# Design review: a nanobody against a metal-dependent transcriptional regulator

The target is a metal-dependent transcriptional regulator from the Terrabacteria group, or possibly one domain of it.

Target sequence: MSKKIYESGEMYLETILRLKETQETVRFVDIVKETKKAKSTVSQALTELKTKSFLKEGPNGELLLTKKGRKVAEDIYEKHCILTEFFIKLGVDPRIAEEDSCKFEHDISEETFQAIKKALEKGEPL

Starting nanobody: QVQLQESGGGLVQAGGSLRLSCAASGGLFRLNSMGWFRQAPGKEREFVAASTRISGSTYYADSVRGRFTISRDNAKNTVYLEMNSLKPEDTAVYYCAALRGVFTPSSTPEDVNFWGQGTQVTVSS

Folding the sequences together gives this model.
């Protein structure tokens, strides 16, 4: 389902941010294991992210988010959380809400996202 | 890396009040959901209340709605549970819990990413 969600550079940046919650260091092998993508696919994606200054490599192959990369990862995390909560309040099963949020968080327009966020912040019934 | 530390438990008479707090430390960024589960003797852990950082939403189990109030201080990475009109059936170990996503009243212990050590609340008749 939705291959574009898991193959975007945004997905890799968010994965790095998420893994740092439980690990002091995050390396190439951790990304391959977490995403379950082929090594060549991950390598190409991470190289592009480094070239575009979203990611840099530190000592012993540690993957480090730049300010630019962290901003992207945090924005995706925010969208994920808001969309998931929105779907749950619409009556969607929480597990399905999580899955569907993954499909939408990379593609939703900023205008639509902000409208959803405002509705949740006001506590309005849907 | 995330560590959760509860405080504020104790013994109280029925009808009384207690305030629990839970401070989070150690993470690279603040998790969206923090809240409370509880476990009474011989029972499974059950959802009590949660607050989200990003939307500011709050969620309560039906059994505590109107009596418990959750609040969150995002600057301190701390969540509070004000427990009023306490009943003997509120007696339990209260666990702070944190989750990347969203806690709901249907959330189970298996959904939780990080747990505190627990604090005992005992409500006597």
């Amino acid at each position: 389902m939705s291959k574009k969600i898991y193959e975007s550079g945004e997905m890799y940046l968010e994965t790095i941010l998420r893994l740092k919650e439980t690990q002091e260091t995050v390396r190439f092998v951790d990304i391959v294991k977490e995403t379950k993508k082929a090594k060549s696919t991950v390598s190409q994606a991470l190289t592009e992210l480094k070239t575009k200054s979203f990611l840099k490599e530190g000592p012993n192959g540690e993957l480090l988010l730049t300010k630019k990369g962290r901003k992207v990862a945090e924005d995706i995390y925010e969208k994920h959380c808001i969309l998931t909560e929105f779907f749950i309040k619409l009556g969607v099963d929480p597990r399905i809400a999580e899955e569907d949020s993954c499909k939408f968080e990379h593609d939703i327009s900023e205008e639509t996202f902000q409208a959803i966020k405002k509705a949740l912040e006001k506590g309005e019934p849907l | 890396q995330v560590q959760l530390q509860e405080s504020g438990g104790g013994l109280v008479q029925a009808g009384g009040s207690l305030r629990l707090s839970c401070a989070a430390s150690g993470g690279l960024f603040r998790l969206n959901s923090m809240g409370w589960f509880r476990q009474a003797p011989g029972k499974e852990r059950e959802f009590v209340a949660a607050s989200t950082r990003i939307s500011g939403s709050t969620y309560y189990a039906d059994s505590v709605r109107g009596r418990f109030t959750i609040s969150r201080d995002n600057a301190k990475n701390t969540v509070y549970l004000e427990m009023n009109s306490l009943k003997p059936e509120d007696t339990a170990v209260y666990y702070c819990a944190a989750l990347r996503g969203v806690f709901t009243p249907s959330s189970t212990p298996e959904d939780v990413n990080f747990w505190g050590q627990g604090t005992q609340v005992t409500v006597s008749s």

The site is mostly helical. It mixes charged target residues, including Arg18, Glu21 and Glu85, with a more hydrophobic patch at Tyr77, Cys81 and Ile82. Initially, the binder's CDR1 loop lies near Glu21, CDR2 covers the patch and Glu85, and CDR3 reaches from Arg18 to Ile88.

Numbering is sequential along each chain and follows no antibody scheme. All structures and binding effects are computed, not measured.

## Round 1

Ile54Tyr with Leu99Ser is predicted to boost binding over the starting design, and both mutations carry forward. Binder Tyr54 rests against target Tyr77, Glu78, Cys81 and Ile82, as isoleucine does, while neighbouring Ser55 gains contact with target Leu120. Position 99 has no persistent contact either way. The broader ring may cover the patch better, though an indirect effect of Ser99 remains possible.

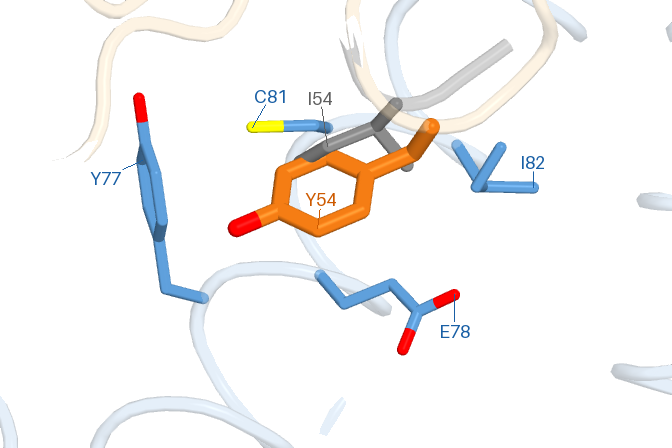
Ile54Tyr beside target Tyr77, Glu78, Cys81 and Ile82, with the old side chain gray, the new one orange and target residues blue. Only one of the repeated predictions is pictured each time, with dashes for its possible hydrogen bonds; the text goes by what most predictions agree on, which may be fewer bonds.

## Round 2

Together, Asn32Arg, Tyr54Ile, Ser55Gly and Ser57Glu are predicted to diminish binding sharply relative to the best design so far. The variant cannot be placed reliably, so its contacts are unknown. It lacks the Ser55 and Ser57 hydroxyls that hydrogen-bond to target Glu85, and the new glutamate could repel that acid.

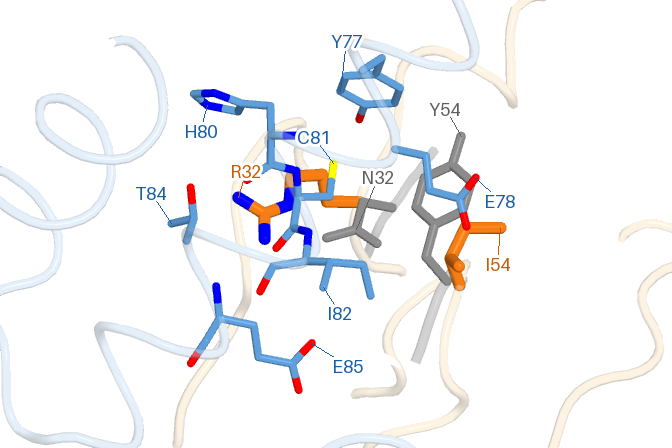
Tyr54Ile and Asn32Arg, laid onto the earlier design's pose, near target Tyr77, Cys81, Ile82 and Glu85.

## Round 3

Leu28Tyr plus Thr52Ile is predicted to diminish binding greatly. Binder Leu28 has no stable contact in the best design so far, whereas Tyr28 reaches target Lys20 and Glu21. Ile52 presses a nonpolar group against target Glu85, which threonine only grazes, and this may hinder solvation of the charge. Binder Arg100 also loses its contact with target Arg18 and its backbone hydrogen bond to Tyr77.

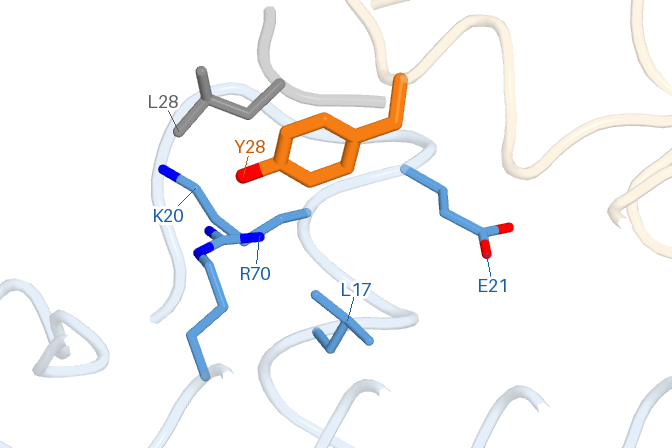
Leu28Tyr, with the old binder laid onto the new pose, near target Leu17, Lys20, Glu21 and Arg70.

## Round 4

Combining Leu28Glu, Tyr54Ser, Arg100Gln and Thr104Val strongly diminishes predicted binding. Binder Glu28 gains a salt bridge to target Arg70, and Val104 settles against target Ile88. However, Ser54 retains only Ile82 of the target patch, and Gln100 trades arginine's salt bridge with target Glu21 for a hydrogen bond to the Arg18 backbone. These losses may outweigh the gains.

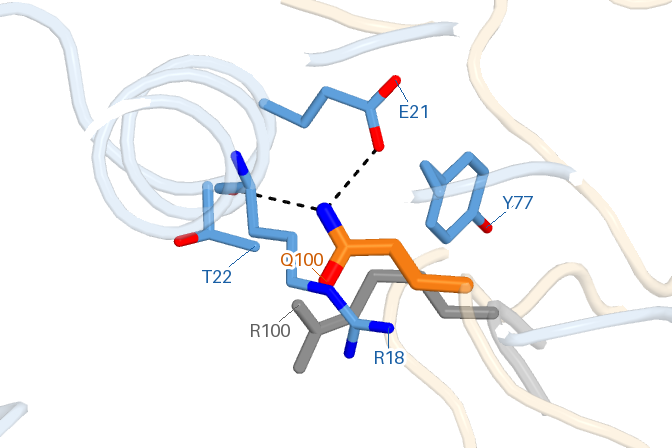
Arg100Gln beside target Arg18, Glu21, Thr22 and Tyr77.

## Round 5

Asn32Val and Arg100Phe are predicted to diminish binding severely. Hydrophobic side chains replace binder Asn32, which touches target Cys81, and Arg100, which pairs with target Glu21. Phenylalanine cannot keep that salt bridge, but without a trustworthy pose the cause stays open.

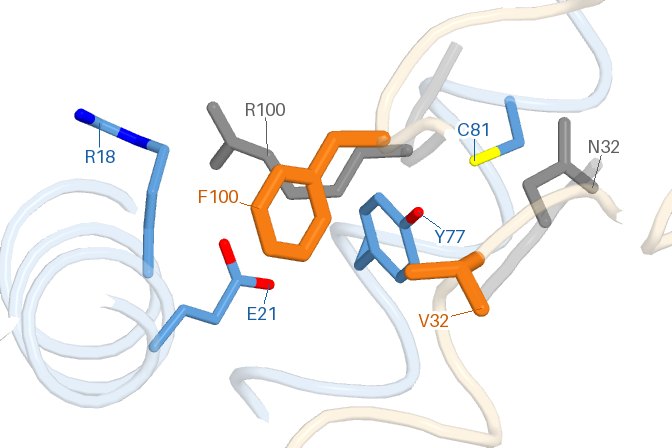
Arg100Phe and Asn32Val, laid onto the earlier design's pose, near target Arg18, Glu21, Tyr77 and Cys81.

## Round 6

The set Arg30Ala, Tyr54Asn, Ser55Ala and Val102Trp is predicted to diminish binding. Binder Trp102 spreads beyond target Glu85 to Cys81, Thr84, Ile88 and Glu98. That extra surface apparently fails to repay losses elsewhere: Ala30 drops a salt bridge to target Glu74, Asn54 leaves target Tyr77 and Glu78, and Ala55 gives up a hydrogen bond to Glu85. Binder Arg100 also loses its salt bridge.

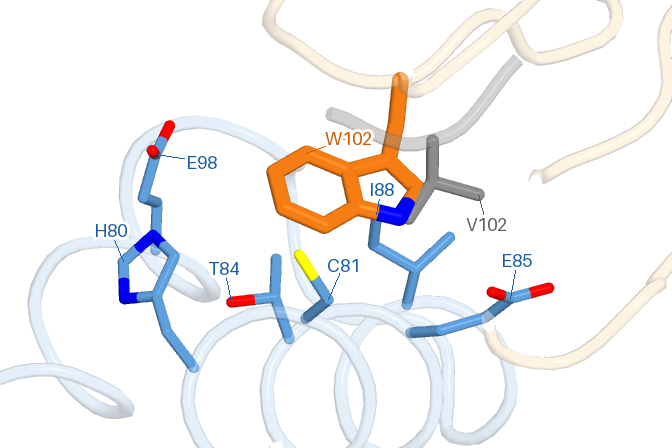
Val102Trp among target His80, Cys81, Thr84, Glu85, Ile88 and Glu98.

## Round 7

With Arg53Ala, Tyr54Ile, Ser106Tyr and Thr108Ser, binding is predicted to diminish steeply. Binder Ile54 loses tyrosine's contact with target Glu78, while Ser57 gains a hydrogen bond to target Lys89. The other mutated positions have no lasting target contact before or after, so the contacts do not explain so large a drop.

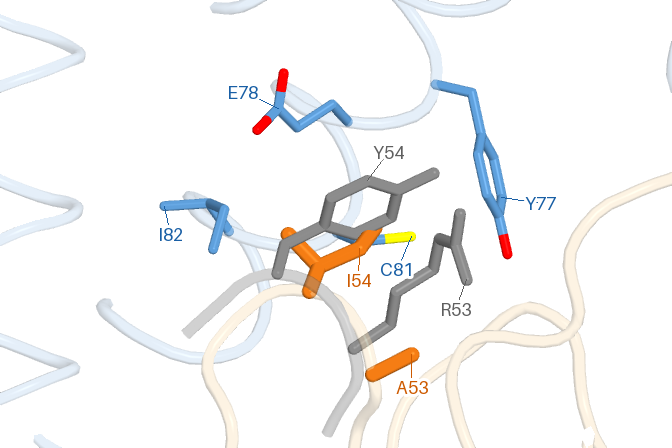
Tyr54Ile and Arg53Ala with target Tyr77, Glu78, Cys81 and Ile82.

## Round 8

Leu28Tyr, Phe29Gly, Thr52Ser and Arg100Leu are predicted to boost binding, and all four join the best design so far. Unlike the leucine it replaces, binder Tyr28 nestles among target Leu17, Lys20, Leu65 and Arg70, with backbone hydrogen bonds to Glu21 and Arg70. Ser52 turns a glancing contact with target Glu85 into a hydrogen bond. Leu100 forfeits the salt bridge to target Glu21 but still touches it, keeps the backbone bond to Tyr77, and removes a positive charge beside target Arg18.

Tyr28 also appears in round 3, so its context seems to matter. Flexible Gly29 may let the ring seat more fully, and serine may suit position 52 better than isoleucine, but no mutation is tested alone.

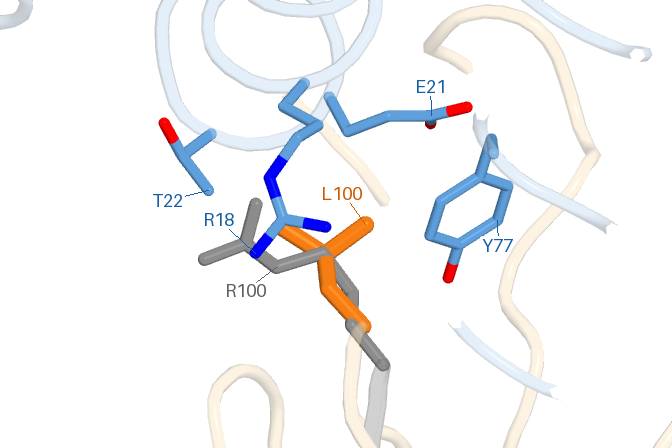
Arg100Leu beside target Arg18, Glu21, Thr22 and Tyr77.

## Round 9

Tyr28Pro, Tyr54Ile, Leu100Arg and Ser107Gly are predicted to diminish binding greatly against the round 8 design. Binder Pro28 touches only target Glu21, abandoning tyrosine's wider contacts and backbone bonds. Arg100 returns a like charge to the vicinity of target Arg18 without regaining its salt bridge. Both changes plausibly cost binding, while Ile54 keeps the same partners as tyrosine.

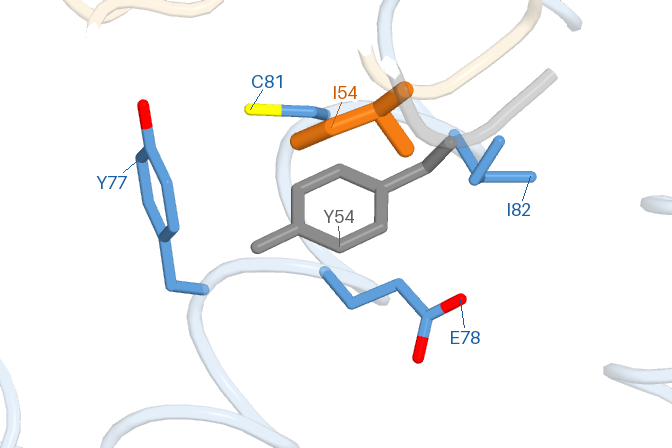
Tyr54Ile against target Tyr77, Glu78, Cys81 and Ile82.

## Round 10

Tyr28Pro and Tyr54Ile on their own are predicted to diminish binding. Binder Pro28 again contacts only target Glu21, and Ile54 stays on the patch, making position 28 the more visible loss. The decline is milder than in round 9, suggesting that Leu100Arg, Ser107Gly or both add a penalty there.

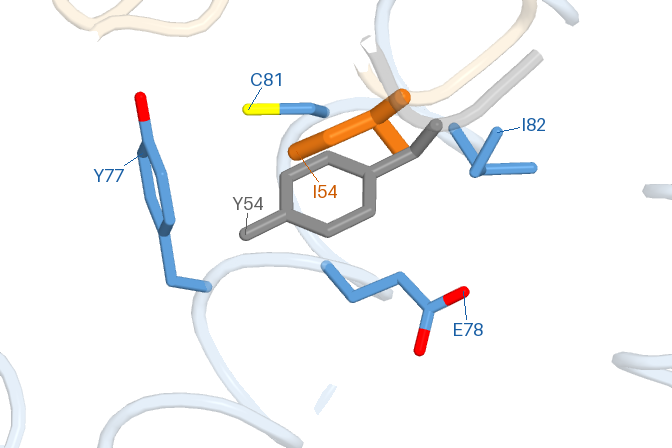
Tyr54Ile with target Tyr77, Glu78, Cys81 and Ile82 alongside.

## Round 11

Introducing Tyr28Pro, Gly29Phe, Tyr54Ile and Leu100Arg sharply diminishes predicted binding. Binder Pro28 merely brushes target Glu21, and Phe29 finds no stable partner, although Arg100 forms a salt bridge with target Glu14. Comparison with round 10 suggests that Gly29, Leu100 or both are worth keeping even without Tyr28.

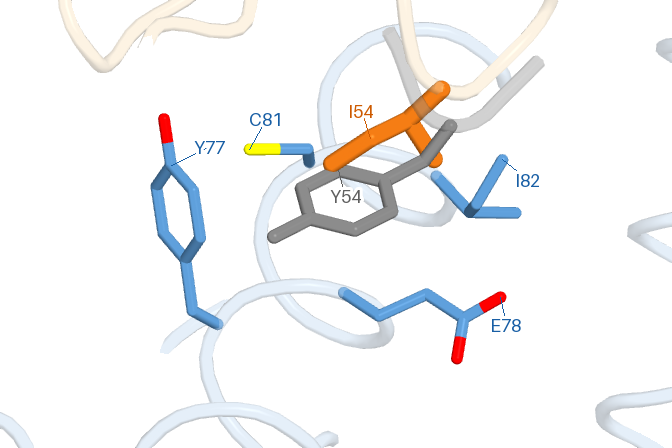
Target Tyr77, Glu78, Cys81 and Ile82 around Tyr54Ile.

## Round 12

Asn32Tyr paired with Ser55Lys is predicted to diminish binding severely. No dependable pose emerges. In the best design so far, binder Asn32 touches target Cys81 and makes a backbone hydrogen bond to Tyr77, while Ser55 bonds to target Glu85 beside Leu120. Larger residues may not fit, even though lysine's charge complements Glu85.

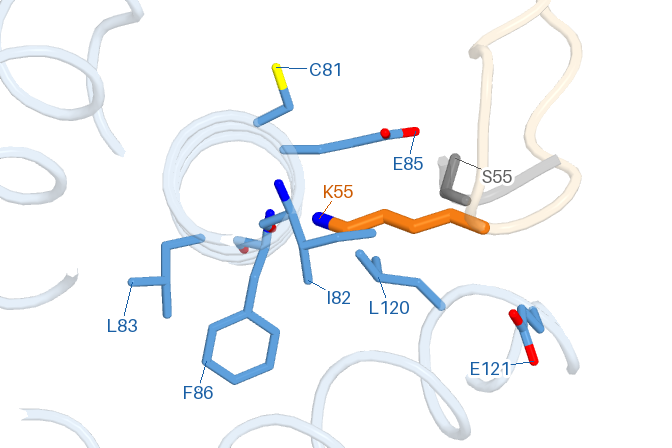
Ser55Lys, laid onto the earlier design's pose, near target Ile82, Glu85, Leu120 and Glu121.

## Round 13

Asn32Leu and Tyr59His are predicted to diminish binding by a wide margin. Binder Leu32 only skims target Tyr77, losing the backbone bond and the Cys81 contact, although Leu31 picks up a backbone bond to Tyr77. His59, probably too short, loses tyrosine's hold on target Glu85 and Lys89. Binder Tyr28 and Arg30 also shed contacts, hinting that CDR1 shifts.

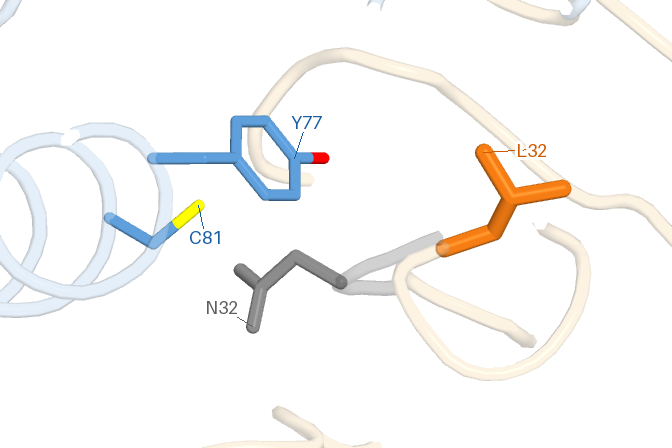
Asn32Leu beside target Tyr77 and Cys81.

## Round 14

Under Tyr54His and Leu100Met, predicted binding diminishes. The smaller ring of binder His54 loses target Cys81, while Met100 adds contact with target Arg18 and Tyr77. Poorer coverage of the patch is a plausible cause, though methionine may contribute.

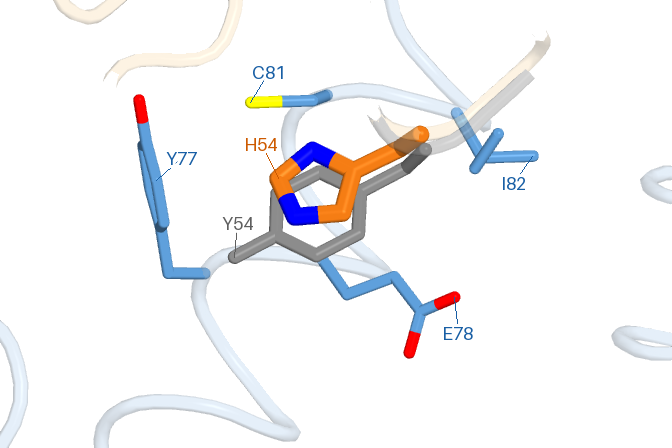
Tyr54His beside target Tyr77, Glu78, Cys81 and Ile82.

## Round 15

Tyr28Lys with Tyr54Arg is predicted to diminish binding. Binder Lys28 scarcely reaches target Glu21 and lacks tyrosine's other contacts. Arg54 keeps the same neighbours, but binder Asn32 loses its backbone bond to target Tyr77. Binder Arg30 moves from target Glu74 to a salt bridge with Glu21, apparently without offsetting the losses.

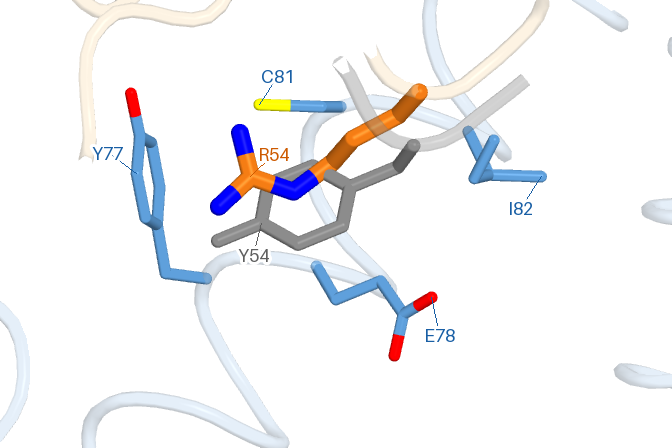
Tyr54Arg beside target Tyr77, Glu78, Cys81 and Ile82.

## What the target wants

The overall best is the round 8 design, carrying Leu28Tyr, Phe29Gly, Thr52Ser, Ile54Tyr, Leu99Ser and Arg100Leu. Together these are predicted to boost binding greatly over the start, with moderate confidence in the modelled interface.

Final nanobody: QVQLQESGGGLVQAGGSLRLSCAASGGYGRLNSMGWFRQAPGKEREFVAASSRYSGSTYYADSVRGRFTISRDNAKNTVYLEMNSLKPEDTAVYYCAASLGVFTPSSTPEDVNFWGQGTQVTVSS

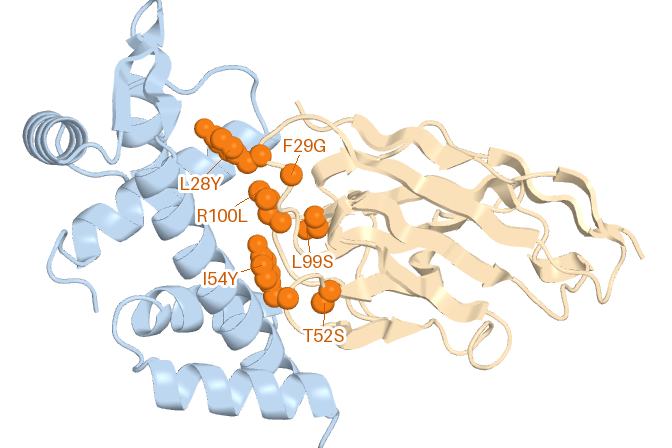
The final complex, with the target pale blue, the binder pale orange and side chains that differ from the start as orange spheres.

Because every round combines mutations, preferences at single positions are inferences. The predictions favor tyrosine at binder position 54, over target Tyr77, Cys81 and Ile82, and at position 28, near target Leu17 and Arg70, accompanied by binder Gly29. Around target Glu85 they favor hydroxyl groups from binder Ser52, Ser55, Ser57 and Tyr59. They also favor keeping binder Asn32 and an uncharged Leu100, each with a backbone bond to target Tyr77.

The changes to avoid are replacing Tyr54 or the seated Tyr28, putting bulky or hydrophobic residues at position 32, and stripping the hydroxyls that face target Glu85. New salt bridges or a larger side chain elsewhere do not restore predicted binding in the variants that sacrifice these features.